# Mutating a nanobody against a Streptomyces NUDIX domain protein

The target is a NUDIX domain-containing protein from Streptomyces.

Target sequence: MNTVAVGASAGALVTDEQGRVLLVKPTYKAGWNFPGGRIDVGENPSAACARELREELGLELAVGELMVHAWVLLPDGRAHVYYVFDAGVLAAVRCEAIVLPVDELSEHRFMKPDDIGPDVLPAPACGLWQATLKARTTRRPCYIEEIDLRGER

Starting nanobody, numbered sequentially along the chain: EVQLVESGGGTVQPGGSLRLSCEVSGTIGIFQANGWDRQAPGKQRELVATIKANGKTAYADSVKGRFAISRDKDKNTVYLEMNNLKPEDTAVYYCDVTWYNPEKSRNEISWGQGTQVTVSS

Modelled complex:
Amino acid sequence: MNTVAVGASAGALVTDEQGRVLLVKPTYKAGWNFPGGRIDVGENPSAACARELREELGLELAVGELMVHAWVLLPDGRAHVYYVFDAGVLAAVRCEAIVLPVDELSEHRFMKPDDIGPDVLPAPACGLWQATLKARTTRRPCYIEEIDLRGER
Amino acid sequence: EVQLVESGGGTVQPGGSLRLSCEVSGTIGIFQANGWDRQAPGKQRELVATIKANGKTAYADSVKGRFAISRDKDKNTVYLEMNNLKPEDTAVYYCDVTWYNPEKSRNEISWGQGTQVTVSS
Repeated sequence: MNTVAVGASAGALVTDEQGRVLLVKPTYKAGWNFPGGRIDVGENPSAACARELREELGLELAVGELMVHAWVLLPDGRAHVYYVFDAGVLAAVRCEAIVLPVDELSEHRFMKPDDIGPDVLPAPACGLWQATLKARTTRRPCYIEEIDLRGER
Repeated sequence: EVQLVESGGGTVQPGGSLRLSCEVSGTIGIFQANGWDRQAPGKQRELVATIKANGKTAYADSVKGRFAISRDKDKNTVYLEMNNLKPEDTAVYYCDVTWYNPEKSRNEISWGQGTQVTVSS
């Protein structure tokens, strides 16, 4: 009997003082995403989140509370665990300080929450975003037992 | 491998001026930005000024119009001109450099050890 092997990633909710959400655009695929990435060997999820913010944004940010923990079945059937952490509100000078790794991310944008739909955040990121909104409202982390992408794309 | 050395801190009276310097040495990839943060006792660290490779600058509201960041790329040195200093500017000031590492395809940040600025009445 086989034991499940899972990948894991940690992303961040970063907002500006107007409540807009920071999204990044990868060079290698369509759509936007939370800043973040895969968790390396020897890291816990919050440490990975902080490292990704340094690498992707050039920012040293404190990573706060967990907002979302999700189990995702990828189109190929493999399981992947996603974490979303609250990384706080950026002062305007910090927003202006963002620098992107040119061959990994092409763009960043602060978007109003109401403008963030599936055309902006493809699956599974759109589901993670909905759970993030719920976690903000309830002030409790949101556990998503399954996002099933099998058979998509 | 990247080292930053701040200098120019000290004690001044309110209304005074100081010029901080930060020399960046060692092997860096592609320069992206320099910045100055500060941390007062019991306060969170805050970014006060930044300058990007394209020359664009930005400032925290608390220092805008009083502080000026500049860079001498020939000396790989970043400066912070601090004018009309106030007691609330008392803090340890840290310089940083953000640079792109093309071998690892990522940005990296290096920090100095800080220099004390004290504005005393």

All structures and outcomes here are computed predictions, and none has been checked by experiment.

## 1. T98V

The first candidate, T98V in the nanobody's CDR3, scores above the starting design and becomes the template. Both threonine and valine rest against target V99, so the contact partner is unchanged. Valine keeps threonine's branched shape but replaces its hydroxyl with a methyl group, which probably makes a better match for this nonpolar neighbor.

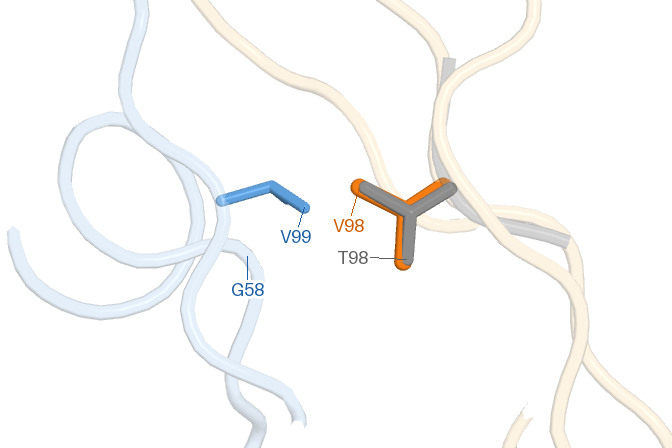
T98V near target G58 and V99, with the old side chain in gray, the new one in orange and target residues in blue. Only one of the repeated predictions is pictured each time, with dashes for its possible hydrogen bonds; some don't hold up in repeat predictions, and the text doesn't count them.

## 2. R106H/N107L

The calculation favors the CDR3 pair R106H/N107L, and both mutations enter the template. Histidine stays against target E55 but loses arginine's salt bridge to it. Leucine gives up asparagine's side-chain hydrogen bonds to the target backbone at E55 and V99, while the main chain of 107 still hydrogen-bonds to that of E55.

In exchange, leucine extends its packing to target L57, V99, L100 and P101. Filling this hydrophobic patch is a plausible source of the gain, although this candidate alone cannot separate the two mutations.

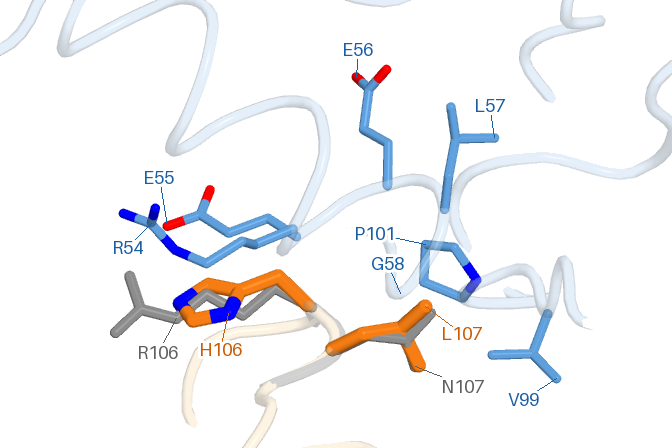
R106H/N107L beside target E55, L57, V99 and P101.

## 3. Q32L/L107N

Q32L/L107N scores below the template and is dropped. In CDR1, leucine lies against target V99 just as glutamine did. The restored asparagine at 107 hydrogen-bonds to the V99 backbone but no longer packs against target L57, V99 or L100, and nanobody S105 loses touch with target E104. The thinner hydrophobic packing may explain the decline, though Q32L could contribute.

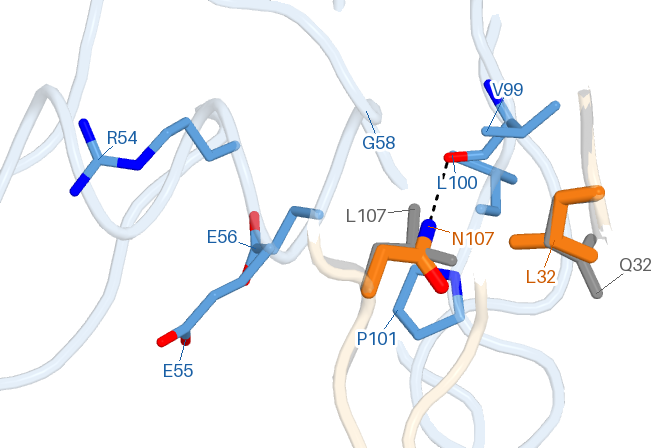
Q32L/L107N with target E55, V99, L100 and P101.

## 4. T50V/S105D

With T50V/S105D, the candidate scores about level with the template, which is retained. Valine in CDR2 takes over threonine's contact with target A97. Aspartate in CDR3 still touches target E104, but brings a negative charge close to both D103 and E104. Nanobody K52 also loses contact with target V99, and Y100 its packing against target D103. Either the mutations matter little, or their effects cancel.

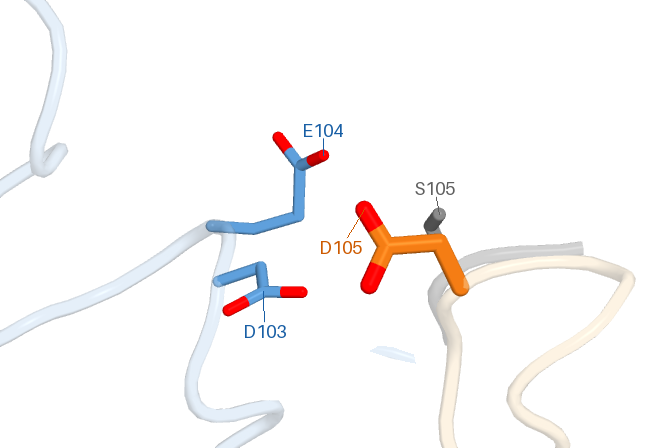
S105D next to target D103 and E104.

## 5. Q32L/V98T

Q32L/V98T is strongly disfavored, so neither mutation is kept. Both new side chains still meet target V99, and the only lost contact is between nanobody I109 and target L59. That hardly explains so large a drop. Returning the hydroxyl to position 98 undoes an earlier gain, but the share due to Q32L is unknown.

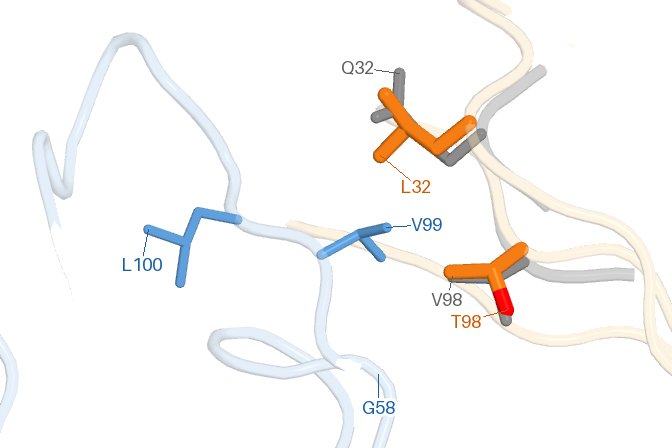
Q32L/V98T around target G58, V99 and L100.

## 6. K52L

The calculation is essentially indifferent to K52L in CDR2, and the template keeps its lysine. Lysine hydrogen-bonds to the target backbone at E96 and I98 and lies along A97 and V99. Leucine only grazes this stretch, and nanobody Y100 stops packing against target D103. Despite its convincing contacts, the lysine appears replaceable.

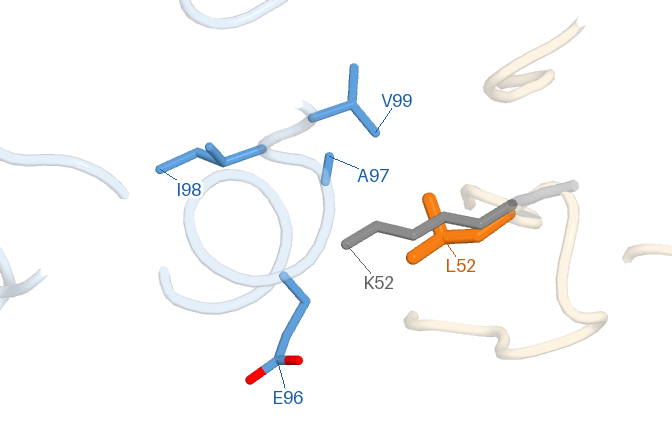
K52L facing target E96, A97, I98 and V99.

## 7. Y100W/L107F

Y100W/L107F, both in CDR3, scores far below the template and is discarded. The complex cannot be modelled with confidence, so there are no new contacts to interpret. In the template, nanobody Y100 sits against target P101 and hydrogen-bonds to D103, while L107 occupies the hydrophobic patch. Larger rings might crowd either site, but neither mutation can be singled out.

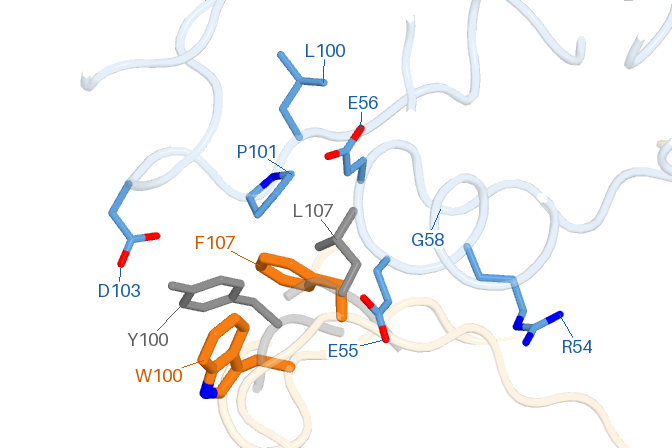
Y100W/L107F laid onto the template's pose, near target E55, L100, P101 and D103.

## 8. A58K/L107Q

The calculation strongly disfavors A58K/L107Q, leaving the template unchanged. Again, no reliable placement of the nanobody emerges. A58, in CDR2, had touched target E96, so a lysine might seem a natural partner for that acid, but there is no dependable structure in which to check. Glutamine at 107 puts a polar amide where leucine met nonpolar side chains, a possible cost.

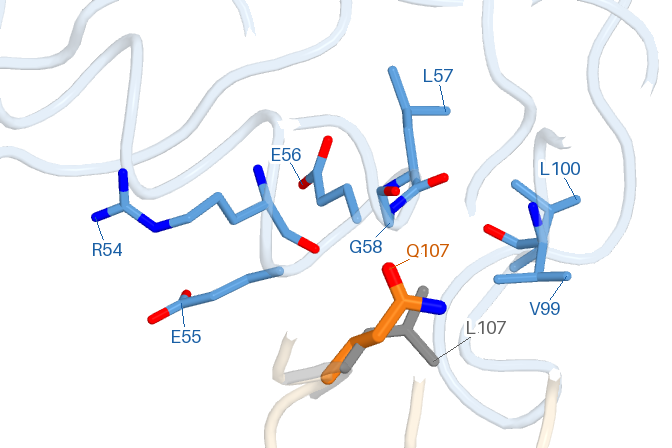
L107Q laid onto the template's pose, near target E55, L57, V99 and L100.

## 9. Y59N

Y59N scores much the same as the template and is not adopted. This CDR2 position only brushes target V93, whether it holds tyrosine or asparagine. At the rim of the interface, even a large change in size seems to have little consequence.

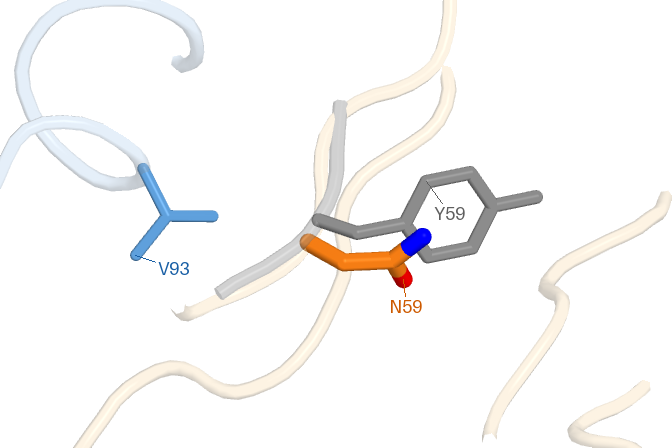
Y59N near target V93.

## 10. A33R/S105K

A33R/S105K scores above the template and replaces it. Alanine at 33, in CDR1, scarcely reached target V99. The much longer arginine packs against target A97 and hydrogen-bonds to the backbone at G58 and A97. Its guanidinium group is a good donor for backbone carbonyls, and here it links two separate stretches of the target chain.

Lysine at 105 keeps serine's contact with target E104. Its positive charge may suit this acidic loop, although no salt bridge is modelled. The new contacts point toward arginine, but the gain belongs to the pair.

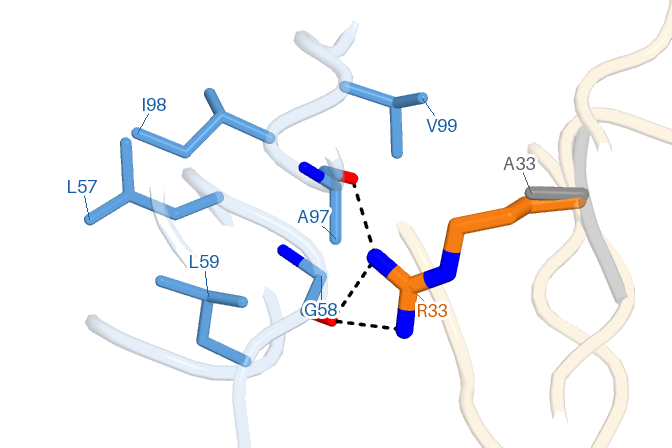
A33R with target G58, A97 and V99.

## 11. Q32F/H106W

Q32F/H106W falls far below the template and is set aside. Phenylalanine retains the contact with target V99, and tryptophan the one with target E55. Neither bulky aromatic gains a new partner, but the contacts do not reveal why the penalty is so large or which mutation causes it.

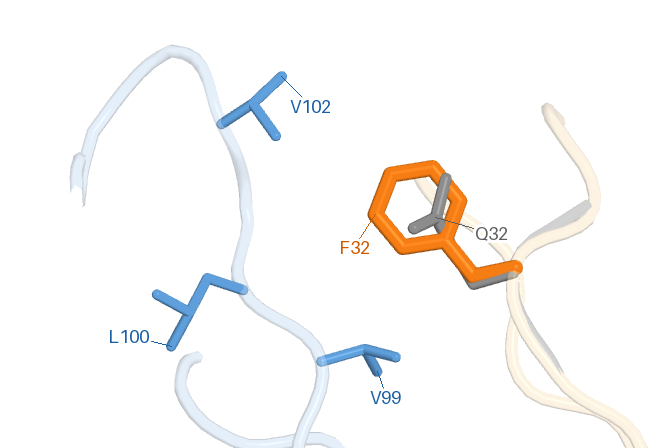
Q32F beside target V99, L100 and V102.

## 12. A58V/L107Q

The candidate A58V/L107Q is heavily disfavored, and the template stands. Valine adds target V93 to alanine's contact with E96. Glutamine hydrogen-bonds to the target backbone at E55 and V99, but loses leucine's packing against L57 and L100.

The surrounding interface shifts too. Nanobody R33 and V98 gain contact with target V99, and V98 with G58, while nanobody K105 leaves target E104 and I109 leaves target G58 and L59. Both candidates containing L107Q fare very poorly, which casts suspicion on glutamine, although both also alter position 58.

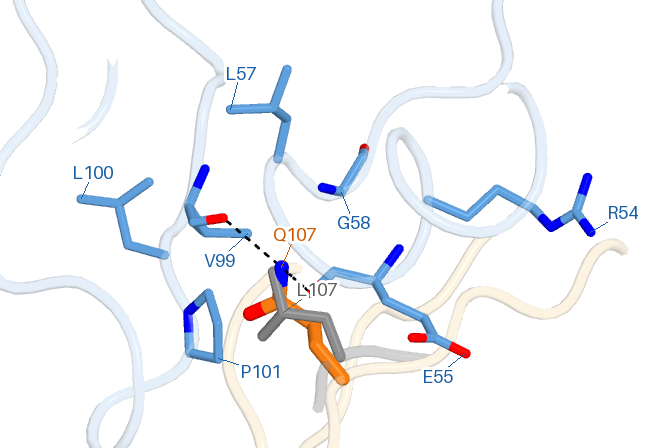
L107Q among target E55, L57, V99, L100 and P101.

## 13. H106E/L107N

H106E/L107N scores below the template and is not carried forward. Glutamate at 106 places a negative charge beside target E55. Asparagine recovers its hydrogen bonds to the target backbone at E55 and V99 but gives up the hydrophobic patch, while nanobody V98 gains contact with target V99. Charge repulsion and lost packing are both reasonable explanations.

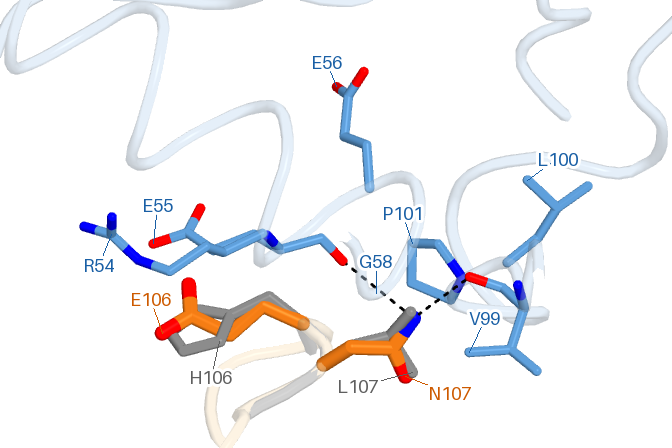
H106E/L107N near target E55, V99, L100 and P101.

## 14. H106R

Restoring arginine with H106R is neither favored nor disfavored, so histidine stays. Arginine packs against target E55 and re-forms the original salt bridge, perhaps to little effect because solvent competes well for surface charges. Since the two residues perform alike here, N107L is the likelier source of the gain in candidate 2.

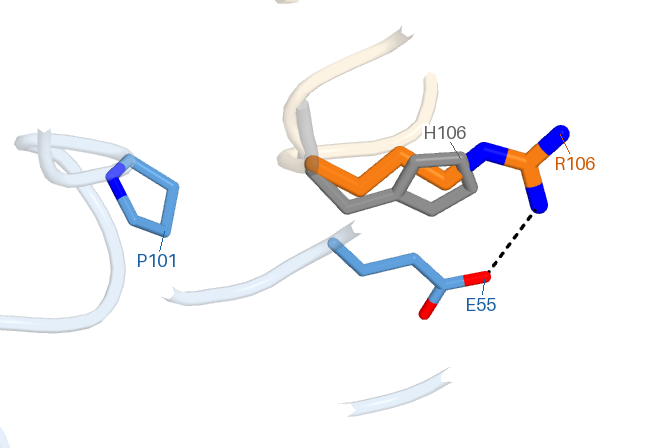
H106R with target E55 and P101.

## 15. Y100L

Y100L scores roughly even with the template, which keeps tyrosine. Leucine holds on to target P101 but loses the packing against V102 and D103, along with the hydrogen bond to D103. Those outer contacts therefore seem dispensable, at least while this position still covers the proline.

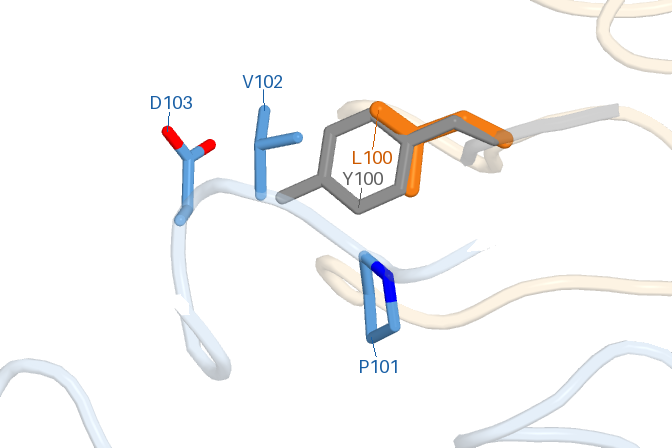
Y100L against target P101, V102 and D103.

## 16. Y59D/Y100H

The calculation shows no clear preference between Y59D/Y100H and the template, so neither mutation is taken up. Aspartate at 59 remains on the fringe near target V93. Histidine at 100 keeps the P101 contact and the D103 hydrogen bond but packs less widely, and nanobody K105 now reaches target D103. The result fits the tolerance already seen at both positions.

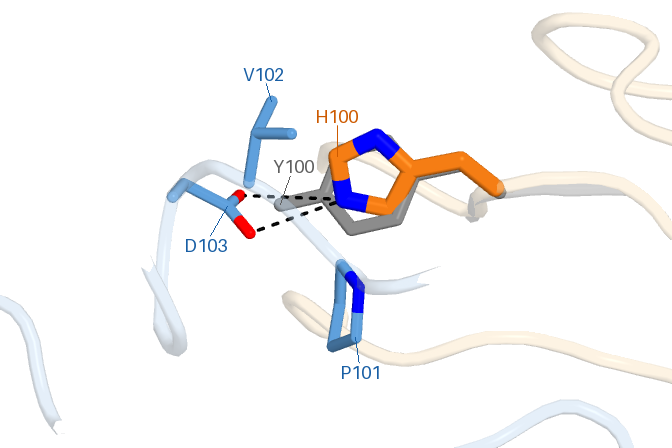
Y100H alongside target P101, V102 and D103.

## 17. R33F

R33F alone scores far below the template, and arginine is kept. Phenylalanine packs against target A97 and V99, but its ring cannot donate hydrogen bonds to the backbone at G58 and A97. Nanobody K52 also loses contact with target V99. This single mutation suggests that arginine offers polar anchoring that bulk cannot replace, though the rigid ring may also fit poorly.

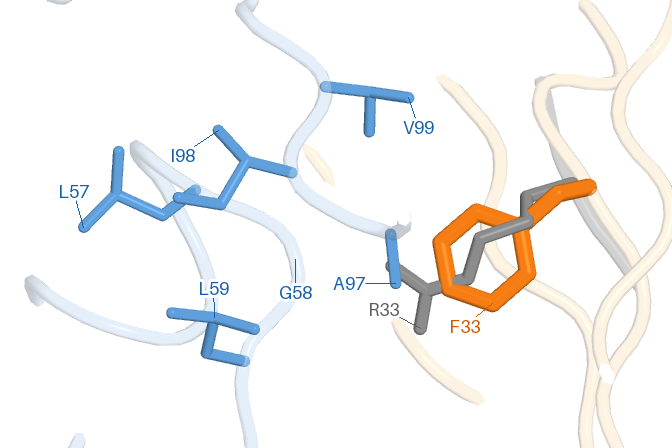
R33F near target G58, A97 and V99.

## 18. L107Y

The calculation strongly disfavors L107Y, so leucine remains. Tyrosine preserves the main-chain hydrogen bond with target E55, packs against E55, V99, L100 and P101, and adds a hydrogen bond to the L100 backbone. However, it misses target L57. Nanobody Q32 and K52 also lose contact with target V99, and Y100 stops packing against target D103. The ring probably fits this patch badly enough to disturb neighboring contacts.

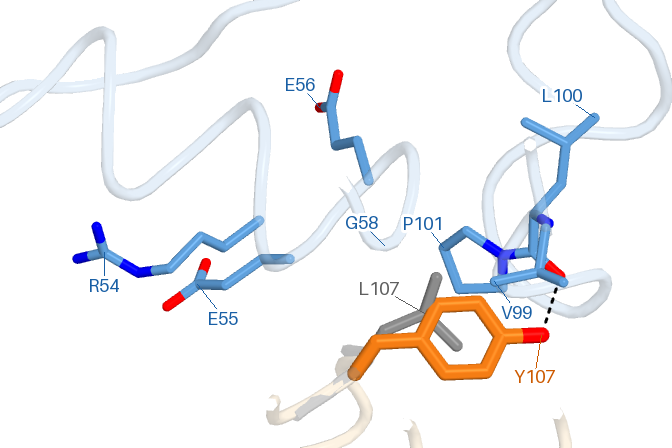
L107Y among target E55, V99, L100 and P101.

## The resulting design

The best design is candidate 10, which carries A33R/T98V/S105K/R106H/N107L. It scores far above the starting nanobody, and its interface is predicted with confidence.

Final sequence: EVQLVESGGGTVQPGGSLRLSCEVSGTIGIFQRNGWDRQAPGKQRELVATIKANGKTAYADSVKGRFAISRDKDKNTVYLEMNNLKPEDTAVYYCDVVWYNPEKKHLEISWGQGTQVTVSS

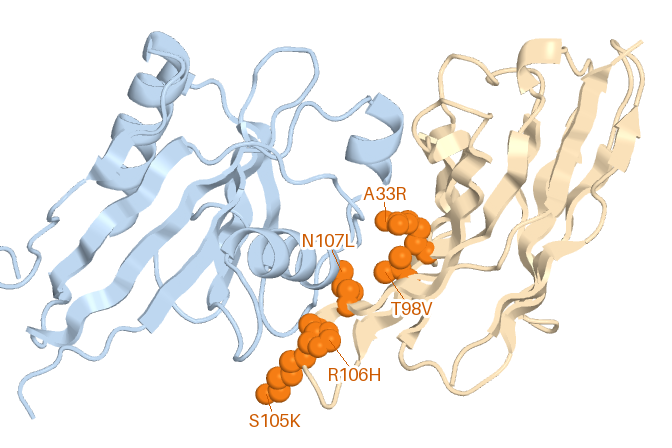
The whole final complex, with the target in pale blue, the nanobody in pale orange and the side chains that differ from the start as orange spheres.

## What this target wants from a binder

The predictions favor hydrophobic packing around target V99, supported by hydrogen bonds to the target's backbone. Leucine is the preferred residue at nanobody position 107, where it meets target L57, V99, L100 and P101 while its main chain pairs with E55. At 33, the calculation favors arginine, whose long side chain donates hydrogen bonds to target G58 and A97. At 98, it prefers nonpolar valine to threonine.

Nanobody L47 against target V93 and R94, I109 against R54, G58 and L59, and W111 against E60 extend the modelled interface, but they were never varied. Other nanobody positions appear permissive: 52 accepts leucine, 59 accepts small polar residues, 100 accepts leucine or histidine, and 106 does equally well with histidine or arginine. Lysine at 105 is compatible with the target's acidic loop, though its own contribution is unresolved.

The clearest substitutions to avoid are phenylalanine at 33 and tyrosine at 107. Candidates with asparagine, glutamine or phenylalanine in place of L107, a replacement for Q32 or A58, or tryptophan or glutamate at 106 are also disfavored, although each carries a second mutation. Overall, the predictions favor a side chain whose shape and polarity match its site over one that simply adds bulk or another hydrogen bond.